How can a small helical protein grip a surface where leucine, valine and methionine lie among charged side chains and exposed backbone groups? It must cover the nonpolar atoms without stranding polar ones that would otherwise bond to water. This is the problem posed by a LuxR family two-component transcriptional regulator from Acidobacteriaceae, the target of a 74-residue minibinder. Every structure and effect described here is predicted, and none rests on a binding measurement.

Target sequence, possibly a single domain: MTEGTVHVIDDDLSVRCAVERLLRSHGRQVRTYPSAREFLGQQLDSDPACVVLDLQMPEMSGLDLQQVLTRAHESMSIVFISGHANIPDSVRAMKAGAVDFLTKPFDASQLLAAVDAALARSRQACVRLDTLGRDRAVFETLTLREREVCVRVAQGMLNKQIGGEFGTAEKTIKVQRGRVMQKLGAQSVTDIVRLVERLRACGHLPSL

Starting binder: MKRYRKYVKTEEELEKIGEEIAEVLPEFKEISKEELEEVLEDAYEIAEGLSGKLFLYAAIYMANKFLKKLRRRR

A model of the two together, with the target as the first chain:
Amino acid sequence: MTEGTVHVIDDDLSVRCAVERLLRSHGRQVRTYPSAREFLGQQLDSDPACVVLDLQMPEMSGLDLQQVLTRAHESMSIVFISGHANIPDSVRAMKAGAVDFLTKPFDASQLLAAVDAALARSRQACVRLDTLGRDRAVFETLTLREREVCVRVAQGMLNKQIGGEFGTAEKTIKVQRGRVMQKLGAQSVTDIVRLVERLRACGHLPSL
Amino acid sequence: MKRYRKYVKTEEELEKIGEEIAEVLPEFKEISKEELEEVLEDAYEIAEGLSGKLFLYAAIYMANKFLKKLRRRR
């Protein structure tokens, strides 16, 4: 069971302290940061995480950090807090994938619910990313030829067709296909198709 | 192709961004120019289309990941 960490980024010390106290009193692991720079300078792992993020900060707005994080660290879910909320900013934040947007002052129950939802989304993303990591690792155990065979099997090609494309005997392709099945732990062509499609969808599959 | 050049156009700017990263991540001052360029190219993939300020933050993020990999090599 993965617990998850809540990262609170707000340049206001009193807000950081209040949010930290509330979340810790409800059993959450919490780290706080006075700025985006200090947050980015921390060693961030791939465990589930929620970022409680102030919209207005020196140097870098919360919306700016959102743009970087959604591209660089997909598994982190974001909840915004703001004392200067306006409707356009909240719409931009939610369209860009934020879990919630809360205006200060907010009820404790509102923040707790938003954090719970954000950690749940993060856990789902971490599971998906872990699966892709395992898929990539086993795919990388394949030789170049085995990767080429693997991709064509996933496309639905028969051993004879693959052999024709490579100028290779069908019997040789059958052996290579068997090695692919063994190395990937695949019990069927369907397993190969699923693995290749997961890798392709996330850009982890080089052109073969 | 070194696409990071859209954000870092001169050798002076390259030195400056390396110094800015090192202010957050002191271990980064020991890396080579080639390693810095690799980090910046990775940052470009994240920050394409974003402002130069956001490119810096993407670079800090990627530099931190790069340093984590170096520590694992021992």
């Amino acid at each position: 069971m993965t617990e998850g960490t809540v990262h609170v980024i707000d340049d206001d010390l009193s807000v950081r302290c209040a949010v930290e106290r509330l979340l810790r009193s409800h059993g959450r692991q919490v780290r706080t940061y006075p700025s985006a720079r200090e947050f980015l300078g921390q060693q961030l792992d791939s465990d589930p995480a929620c970022v409680v993020l102030d919209l207005q900060m020196p140097e870098m707005s919360g919306l700016d950090l959102q743009q970087v994080l959604t591209r660089a660290h997909e598994s982190m879910s974001i909840v915004f807090i703001s004392g200067h909320a306006n409707i356009p900013d909240s719409v931009r934040a939610m369209k860009a994938g934020a879990v919630d947007f809360l205006t200060k002052p907010f009820d404790a129950s509102q923040l707790l619910a938003a954090v719970d939802a954000a950690l749940a989304r993060s856990r789902q993303a971490c599971v998906r990313l872990d699966t892709l990591g395992r898929d990539r690792a086993v795919f990388e155990t394949l030789t170049l030829r085995e990767r080429e065979v693997c991709v064509r099997v996933a496309q639905g090609m028969l051993n004879k067709q693959i052999g024709g494309e490579f100028g290779t005997a069908e019997k040789t392709i059958k052996v290579q296909r068997g090695r692919v099945m063994q190395k990937l732990g695949a019990q069927s062509v369907t397993d190969i198709v699923r693995l290749v499609e997961r890798l392709r969808a996330c850009g982890h599959l080089p052109s073969l | 192709m070194k696409r990071y050049r859209k954000y870092v156009k001169t050798e002076e700017e390259l030195e400056k961004i390396g110094e800015e990263i090192a202010e957050v991540l002191p271990e980064f001052k020991e890396i080579s120019k080639e390693e810095l360029e690799e980090v910046l190219e990775d940052a470009y993939e994240i920050a394409e289309g974003l402002s130069g300020k956001l490119f810096l933050y993407a670079a800090i993020y990627m530099a931190n990941k790069f340093l984590k990999k170096l520590r694992r090599r021992r």

Each trial alters the parent sequence, meaning the best binder so far. Substituted residues always belong to the binder.

Trial 1. Loop residue Glu48 makes a backbone hydrogen bond with target Arg71, and Leu54 in helix 5 rests against target Asp64. What does Glu48Ser + Leu54His do?

Prediction: The variant is far superior by the score and becomes the parent sequence. Ser48 keeps the backbone bond. His54 hydrogen-bonds to target Asp64 and Gln67 and packs against both and Val68, which binder Ile46 now also reaches. Histidine plausibly suits these polar neighbors better than leucine, although either substitution could contribute.

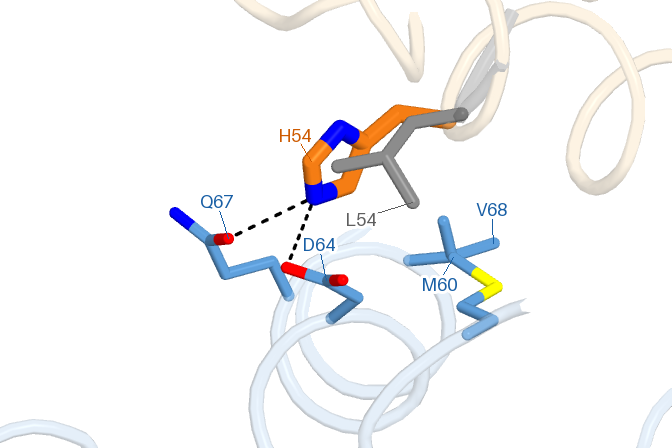
Leu54His near target Asp64, Gln67 and Val68, with the old side chain gray, the new one orange and target residues blue. The close-ups each come from a single predicted structure, whose polar contacts are dashed; a bond that most other predictions lack is treated as absent in the text.

Trial 2. Ile46 in helix 4 covers target Val68 and Ala72 and makes a backbone hydrogen bond with Arg71. Loop residue Leu50 lies against target Gln67 and Arg71. How does Ile46Tyr + Leu50Ile fare?

Prediction: It falls far behind, and no reliable binding arrangement emerges. A bulky ring at 46 or earlier branching at 50 may spoil the fit around target Arg71.

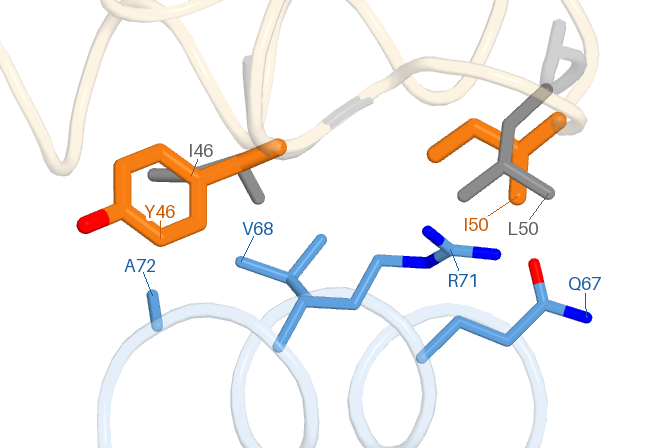
Ile46Tyr + Leu50Ile beside target Gln67, Val68, Arg71 and Ala72.

Trial 3. Ala47 in helix 4 grazes target Arg71. Tyr61 in helix 5 packs against target Leu40, Ala72 and His73, hydrogen-bonding to His73 and the Ala72 backbone. What follows from Ala47Glu + Tyr61Phe?

Prediction: The pair is predicted to be severely damaging, leaving the binder's placement uncertain. Phenylalanine lacks the hydroxyl for tyrosine's hydrogen bonds, a likely cost, though Glu47 may share the blame.

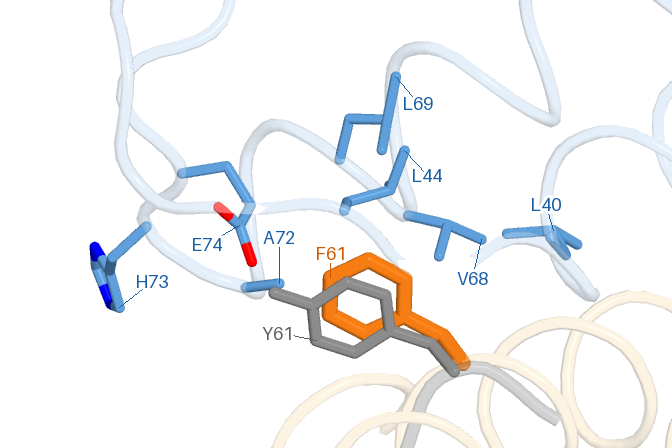
Tyr61Phe with target Leu40, Ala72 and His73.

Trial 4. Leu50 contacts target Gln67 and Arg71, while Tyr57 in helix 5 sits against target Arg37, Leu40 and Met60. What is the effect of Leu50Glu + Tyr57Trp?

Prediction: Predicted binding is much weaker, with no dependable model of the complex. Glutamate may sacrifice useful nonpolar packing despite the nearby arginine, or tryptophan may be too large.

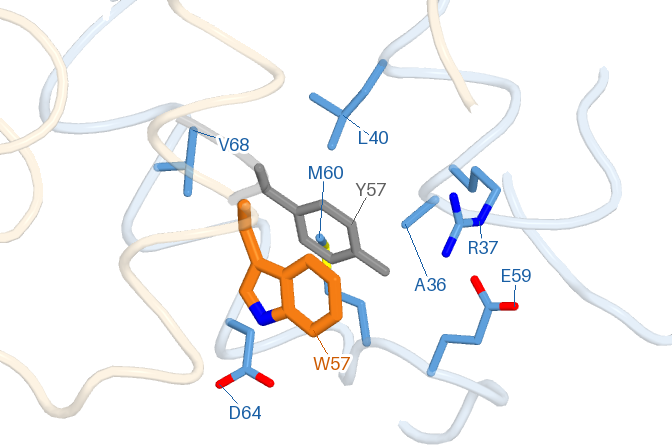
Tyr57Trp among target Arg37, Leu40 and Met60.

Trial 5. Val24 in helix 2 brushes target Arg37 and Gly41, and Tyr57 packs against target Arg37, Leu40 and Met60. Where does Val24Gln + Tyr57Phe rank?

Prediction: It is inferior by the score. Gln24 packs against target Arg37, Phe57 keeps the old partners and adds Glu59, and binder Lys53 forms a salt bridge with target Asp64. These contacts do not explain the decline.

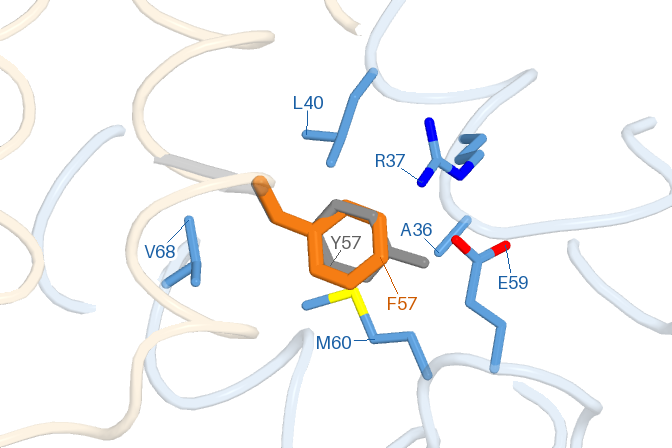
Tyr57Phe near target Arg37, Leu40, Glu59 and Met60.

Trial 6. Tyr61 packs and hydrogen-bonds at target Ala72 and His73 and also covers Leu40. Lys68, later in helix 5, skims target Leu44 and Asp45. What comes of Tyr61Thr + Lys68Asn?

Prediction: The variant comes out behind. Thr61 only grazes tyrosine's partners and Val68, and Asn68 hardly reaches target Gln43. Binder Lys65 gains a hydrogen bond to the target Ala72 backbone, but His54 stops packing against target Gln67. Threonine is probably too short to replace the ring and its hydroxyl.

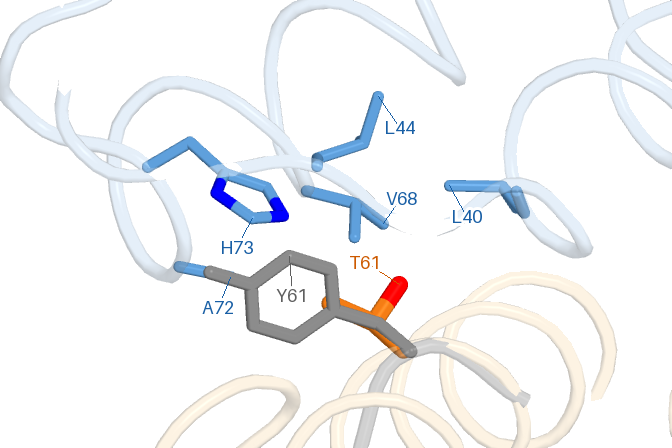
Tyr61Thr with target Leu40, Val68, Ala72 and His73.

Trial 7. Glu23 in helix 2 has no persistent target contact, and Leu56 in helix 5 just meets target Arg37. What does Glu23Asp + Leu56Phe do?

Prediction: The pair is predicted to be tolerated, with essentially no change, and the parent sequence stays. Neither new residue holds a target contact. Preserving the charge at 23 and the nonpolar character at 56 probably disturbs little.

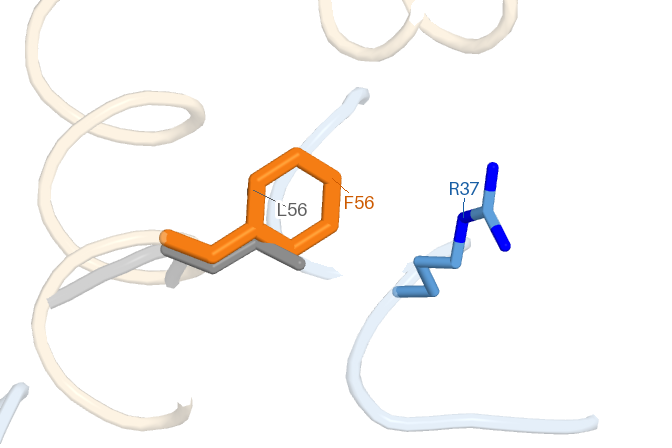
Leu56Phe beside target Arg37.

Trial 8. Val24 and Leu56 both lightly touch target Arg37, and Val24 also brushes Gly41. How does Val24Asn + Leu56Asp compare?

Prediction: It is far inferior by the score and cannot be placed reliably on the target. Such faint original contacts explain little. Asparagine and aspartate are poor helix formers and may instead unsettle the binder's own fold.

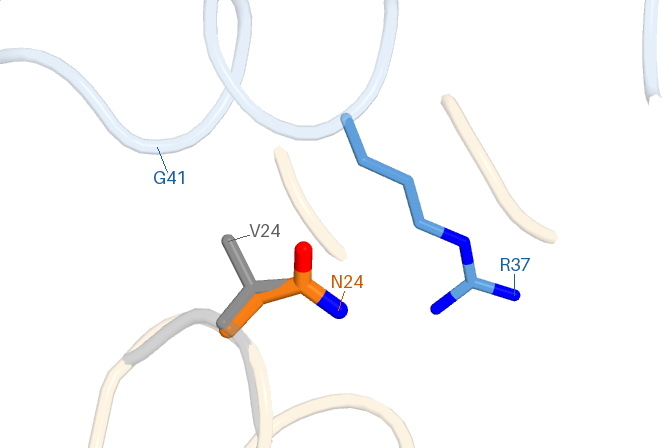
Val24Asn, overlaid on the parent sequence's pose, near target Arg37 and Gly41.

Trial 9. Glu23 makes no lasting target contact, whereas Tyr57 lies against target Arg37, Leu40 and Met60. What follows from Glu23Gln + Tyr57Glu?

Prediction: Modelled binding is much weaker. Gln23 stays clear of the target. Glu57 forms a salt bridge with target Arg37 and still touches Met60, but loses Leu40. Binder Glu45, Lys53 and Ile60 gain contacts, while Ser48 and Leu50 release target Arg71 and Ile46 leaves Ala72. A charge on this largely nonpolar patch seems to shift the interface at a cost the salt bridge cannot repay.

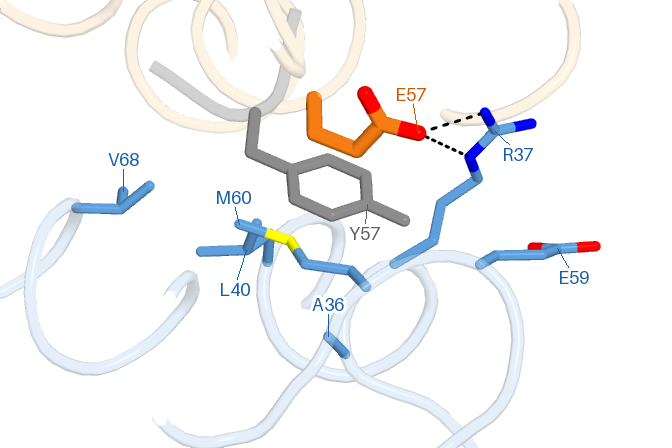
Tyr57Glu among target Arg37, Leu40 and Met60.

Trial 10. Ala47 is in slight contact with target Arg71, and Asn64 in helix 5 hydrogen-bonds to the backbone of target Leu40 and Gln42. What is the effect of Ala47Val + Asn64Asp?

Prediction: The variant comes out far behind, without a trustworthy bound structure. Aspartate cannot donate hydrogen bonds to backbone carbonyls as asparagine can, which may account for this. Valine could also strain helix 4.

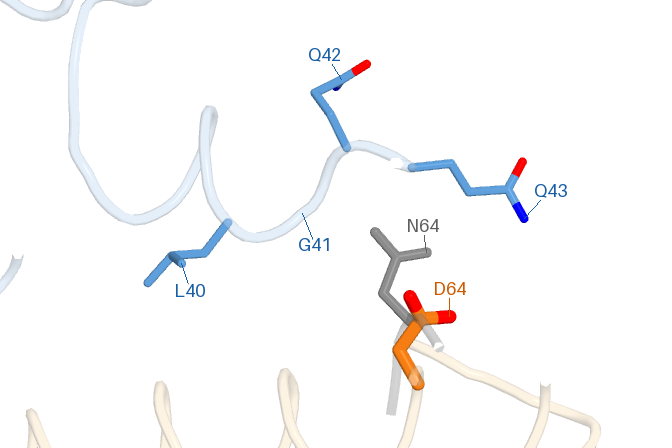
Asn64Asp beside target Leu40, Gly41 and Gln42.

Trial 11. Leu50 leans on target Gln67 and Arg71, and Tyr57 on target Arg37, Leu40 and Met60. How does Leu50Tyr + Tyr57Val fare?

Prediction: It is predicted to be highly damaging, and the docking is unresolved. Tyrosine may crowd the loop, while valine may fall short of the nonpolar patch.

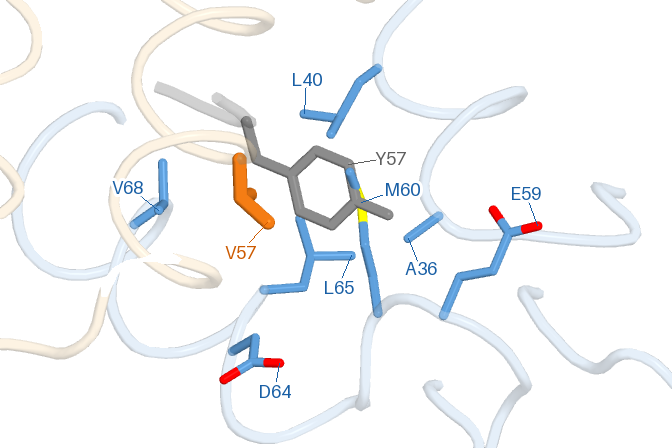
Tyr57Val near target Ala36, Leu40, Met60 and Leu65.

Trial 12. His54 hydrogen-bonds to target Asp64 and Gln67 and packs against them and Val68. Met62 in helix 5 has no stable target contact. What comes of His54Ala + Met62Ile?

Prediction: Predicted binding is much stronger, and this becomes the parent sequence. Ala54 touches only target Asp64, and Ile62 remains off the interface. Elsewhere, binder Ser51 hydrogen-bonds to target Asp64, while target Arg37 gains a backbone hydrogen bond with binder Glu20 and a salt bridge with Glu23. Alanine may let the helix settle more favorably, or Ile62 may improve internal packing. Histidine's hydrogen bonds, even if helpful earlier, appear dispensable.

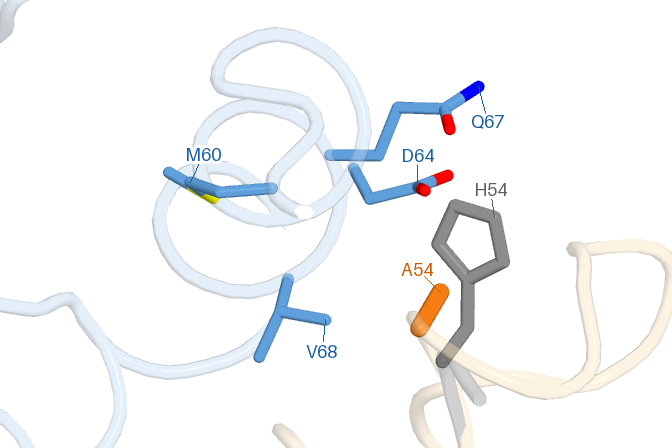
His54Ala with target Asp64, Gln67 and Val68.

Trial 13. Ala54 rests on target Asp64, while Tyr61 packs against target Leu40 and engages Ala72 and His73 through packing and hydrogen bonds. Where does Ala54Val + Tyr61Val rank?

Prediction: By the score, it is far inferior. Val54 still meets target Asp64, but Val61 packs only against Val68. Binder Glu20 and Val24 lose target Arg37 and Ile46 loses Val68, although Ile46 gains packing on target Arg71 and Lys65 bonds to the Ala72 backbone. Losing tyrosine's reach is the likeliest cause, consistent with the other replacements at 61.

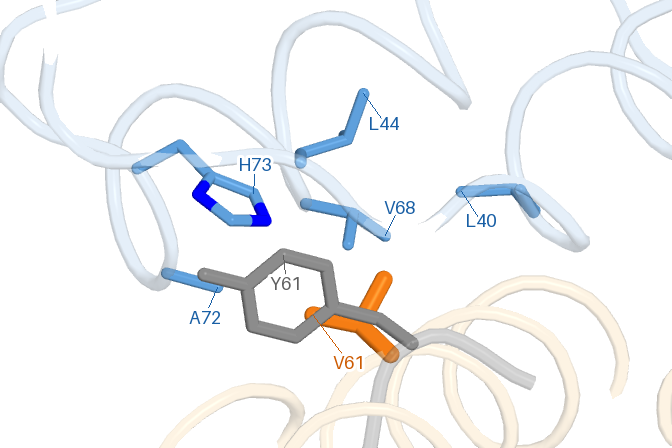
Tyr61Val near target Leu40, Val68, Ala72 and His73.

Trial 14. Ala54 touches target Asp64, and binder Asn64 now hydrogen-bonds to the backbone of target Leu40, Gly41 and Gln42. What does Ala54Thr + Asn64Leu do?

Prediction: The pair lands far behind and yields no convincing complex. Leucine offers those backbone groups no side-chain hydrogen bond, and branched threonine may fit poorly at 54.

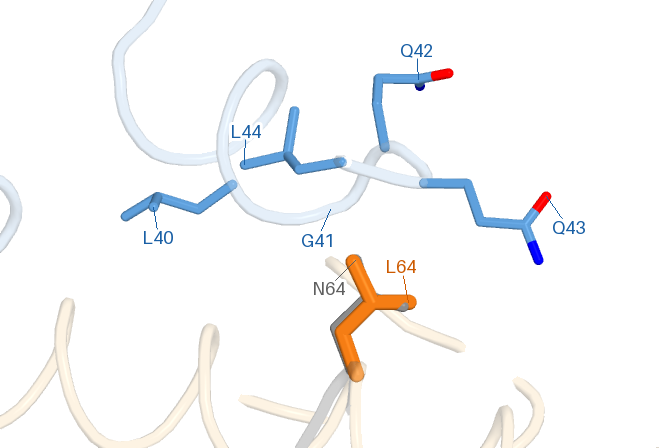
Asn64Leu, overlaid on the parent sequence's pose, beside target Leu40, Gly41 and Gln42.

Trial 15. Tyr57 now packs against target Ala36, Leu40, Met60, Asp64 and Leu65, and binder Asn64 bonds to the target backbone from Leu40 to Gln42. How does Tyr57Leu + Asn64Thr compare?

Prediction: Computed binding is about equal, so the parent sequence stays. Leu57 keeps tyrosine's partners and adds target Arg37. Thr64 retains the bond to the target Leu40 backbone and packs against Gln43, while binder Glu20 and Ala54 lose their contacts. Nonpolar coverage at 57 and a hydrogen-bond donor at 64 apparently matter more than exact identity.

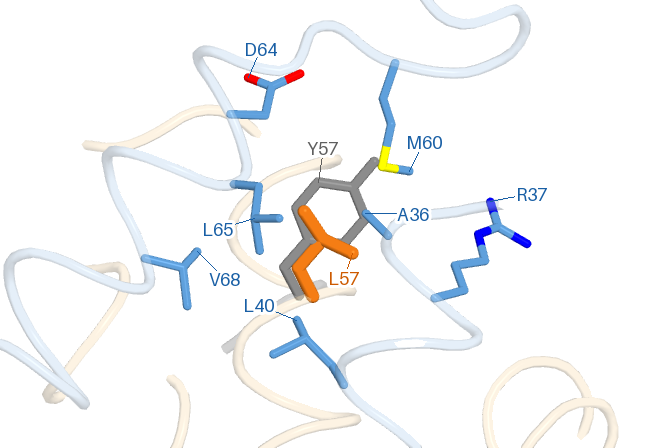
Tyr57Leu among target Ala36, Arg37, Leu40, Met60, Asp64 and Leu65.

The best design comes from trial 12 and carries Glu48Ser + Leu54Ala + Met62Ile relative to the start. It is far ahead of that start in the prediction, with a confidently modelled interface.

Final binder: MKRYRKYVKTEEELEKIGEEIAEVLPEFKEISKEELEEVLEDAYEIASGLSGKAFLYAAIYIANKFLKKLRRRR

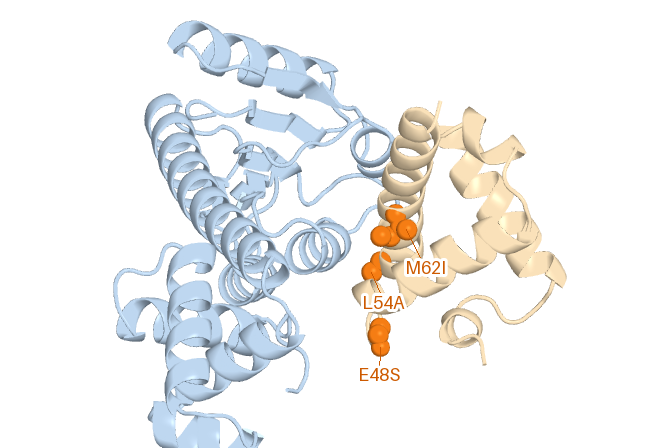
The final complex, with the target pale blue, the binder pale orange and side chains that differ from the start shown as orange spheres.

Because all substitutions came in pairs, preferences at single positions remain inferences. The predictions favor an interface built on binder helix 5. Position 57 suits tyrosine or leucine over target Leu40, Met60 and Leu65. Position 61 suits tyrosine, whose ring and hydroxyl engage target Ala72 and His73. Position 64 suits a donor such as asparagine or threonine facing the target backbone near Leu40. Alanine at 54, alongside Ile62, does best beside target Asp64. On the flanks, the favored design uses nonpolar Ile46 and Leu50 and the Ser48 backbone around target Arg71, with Glu20, Glu23 and Val24 at target Arg37.

The predictions argue against replacing Tyr61 or Leu50, placing a charge at 57, removing the donor at 64, or putting valine or threonine at 54. They also caution against assuming that an added salt bridge or hydrogen bond improves the interface as a whole.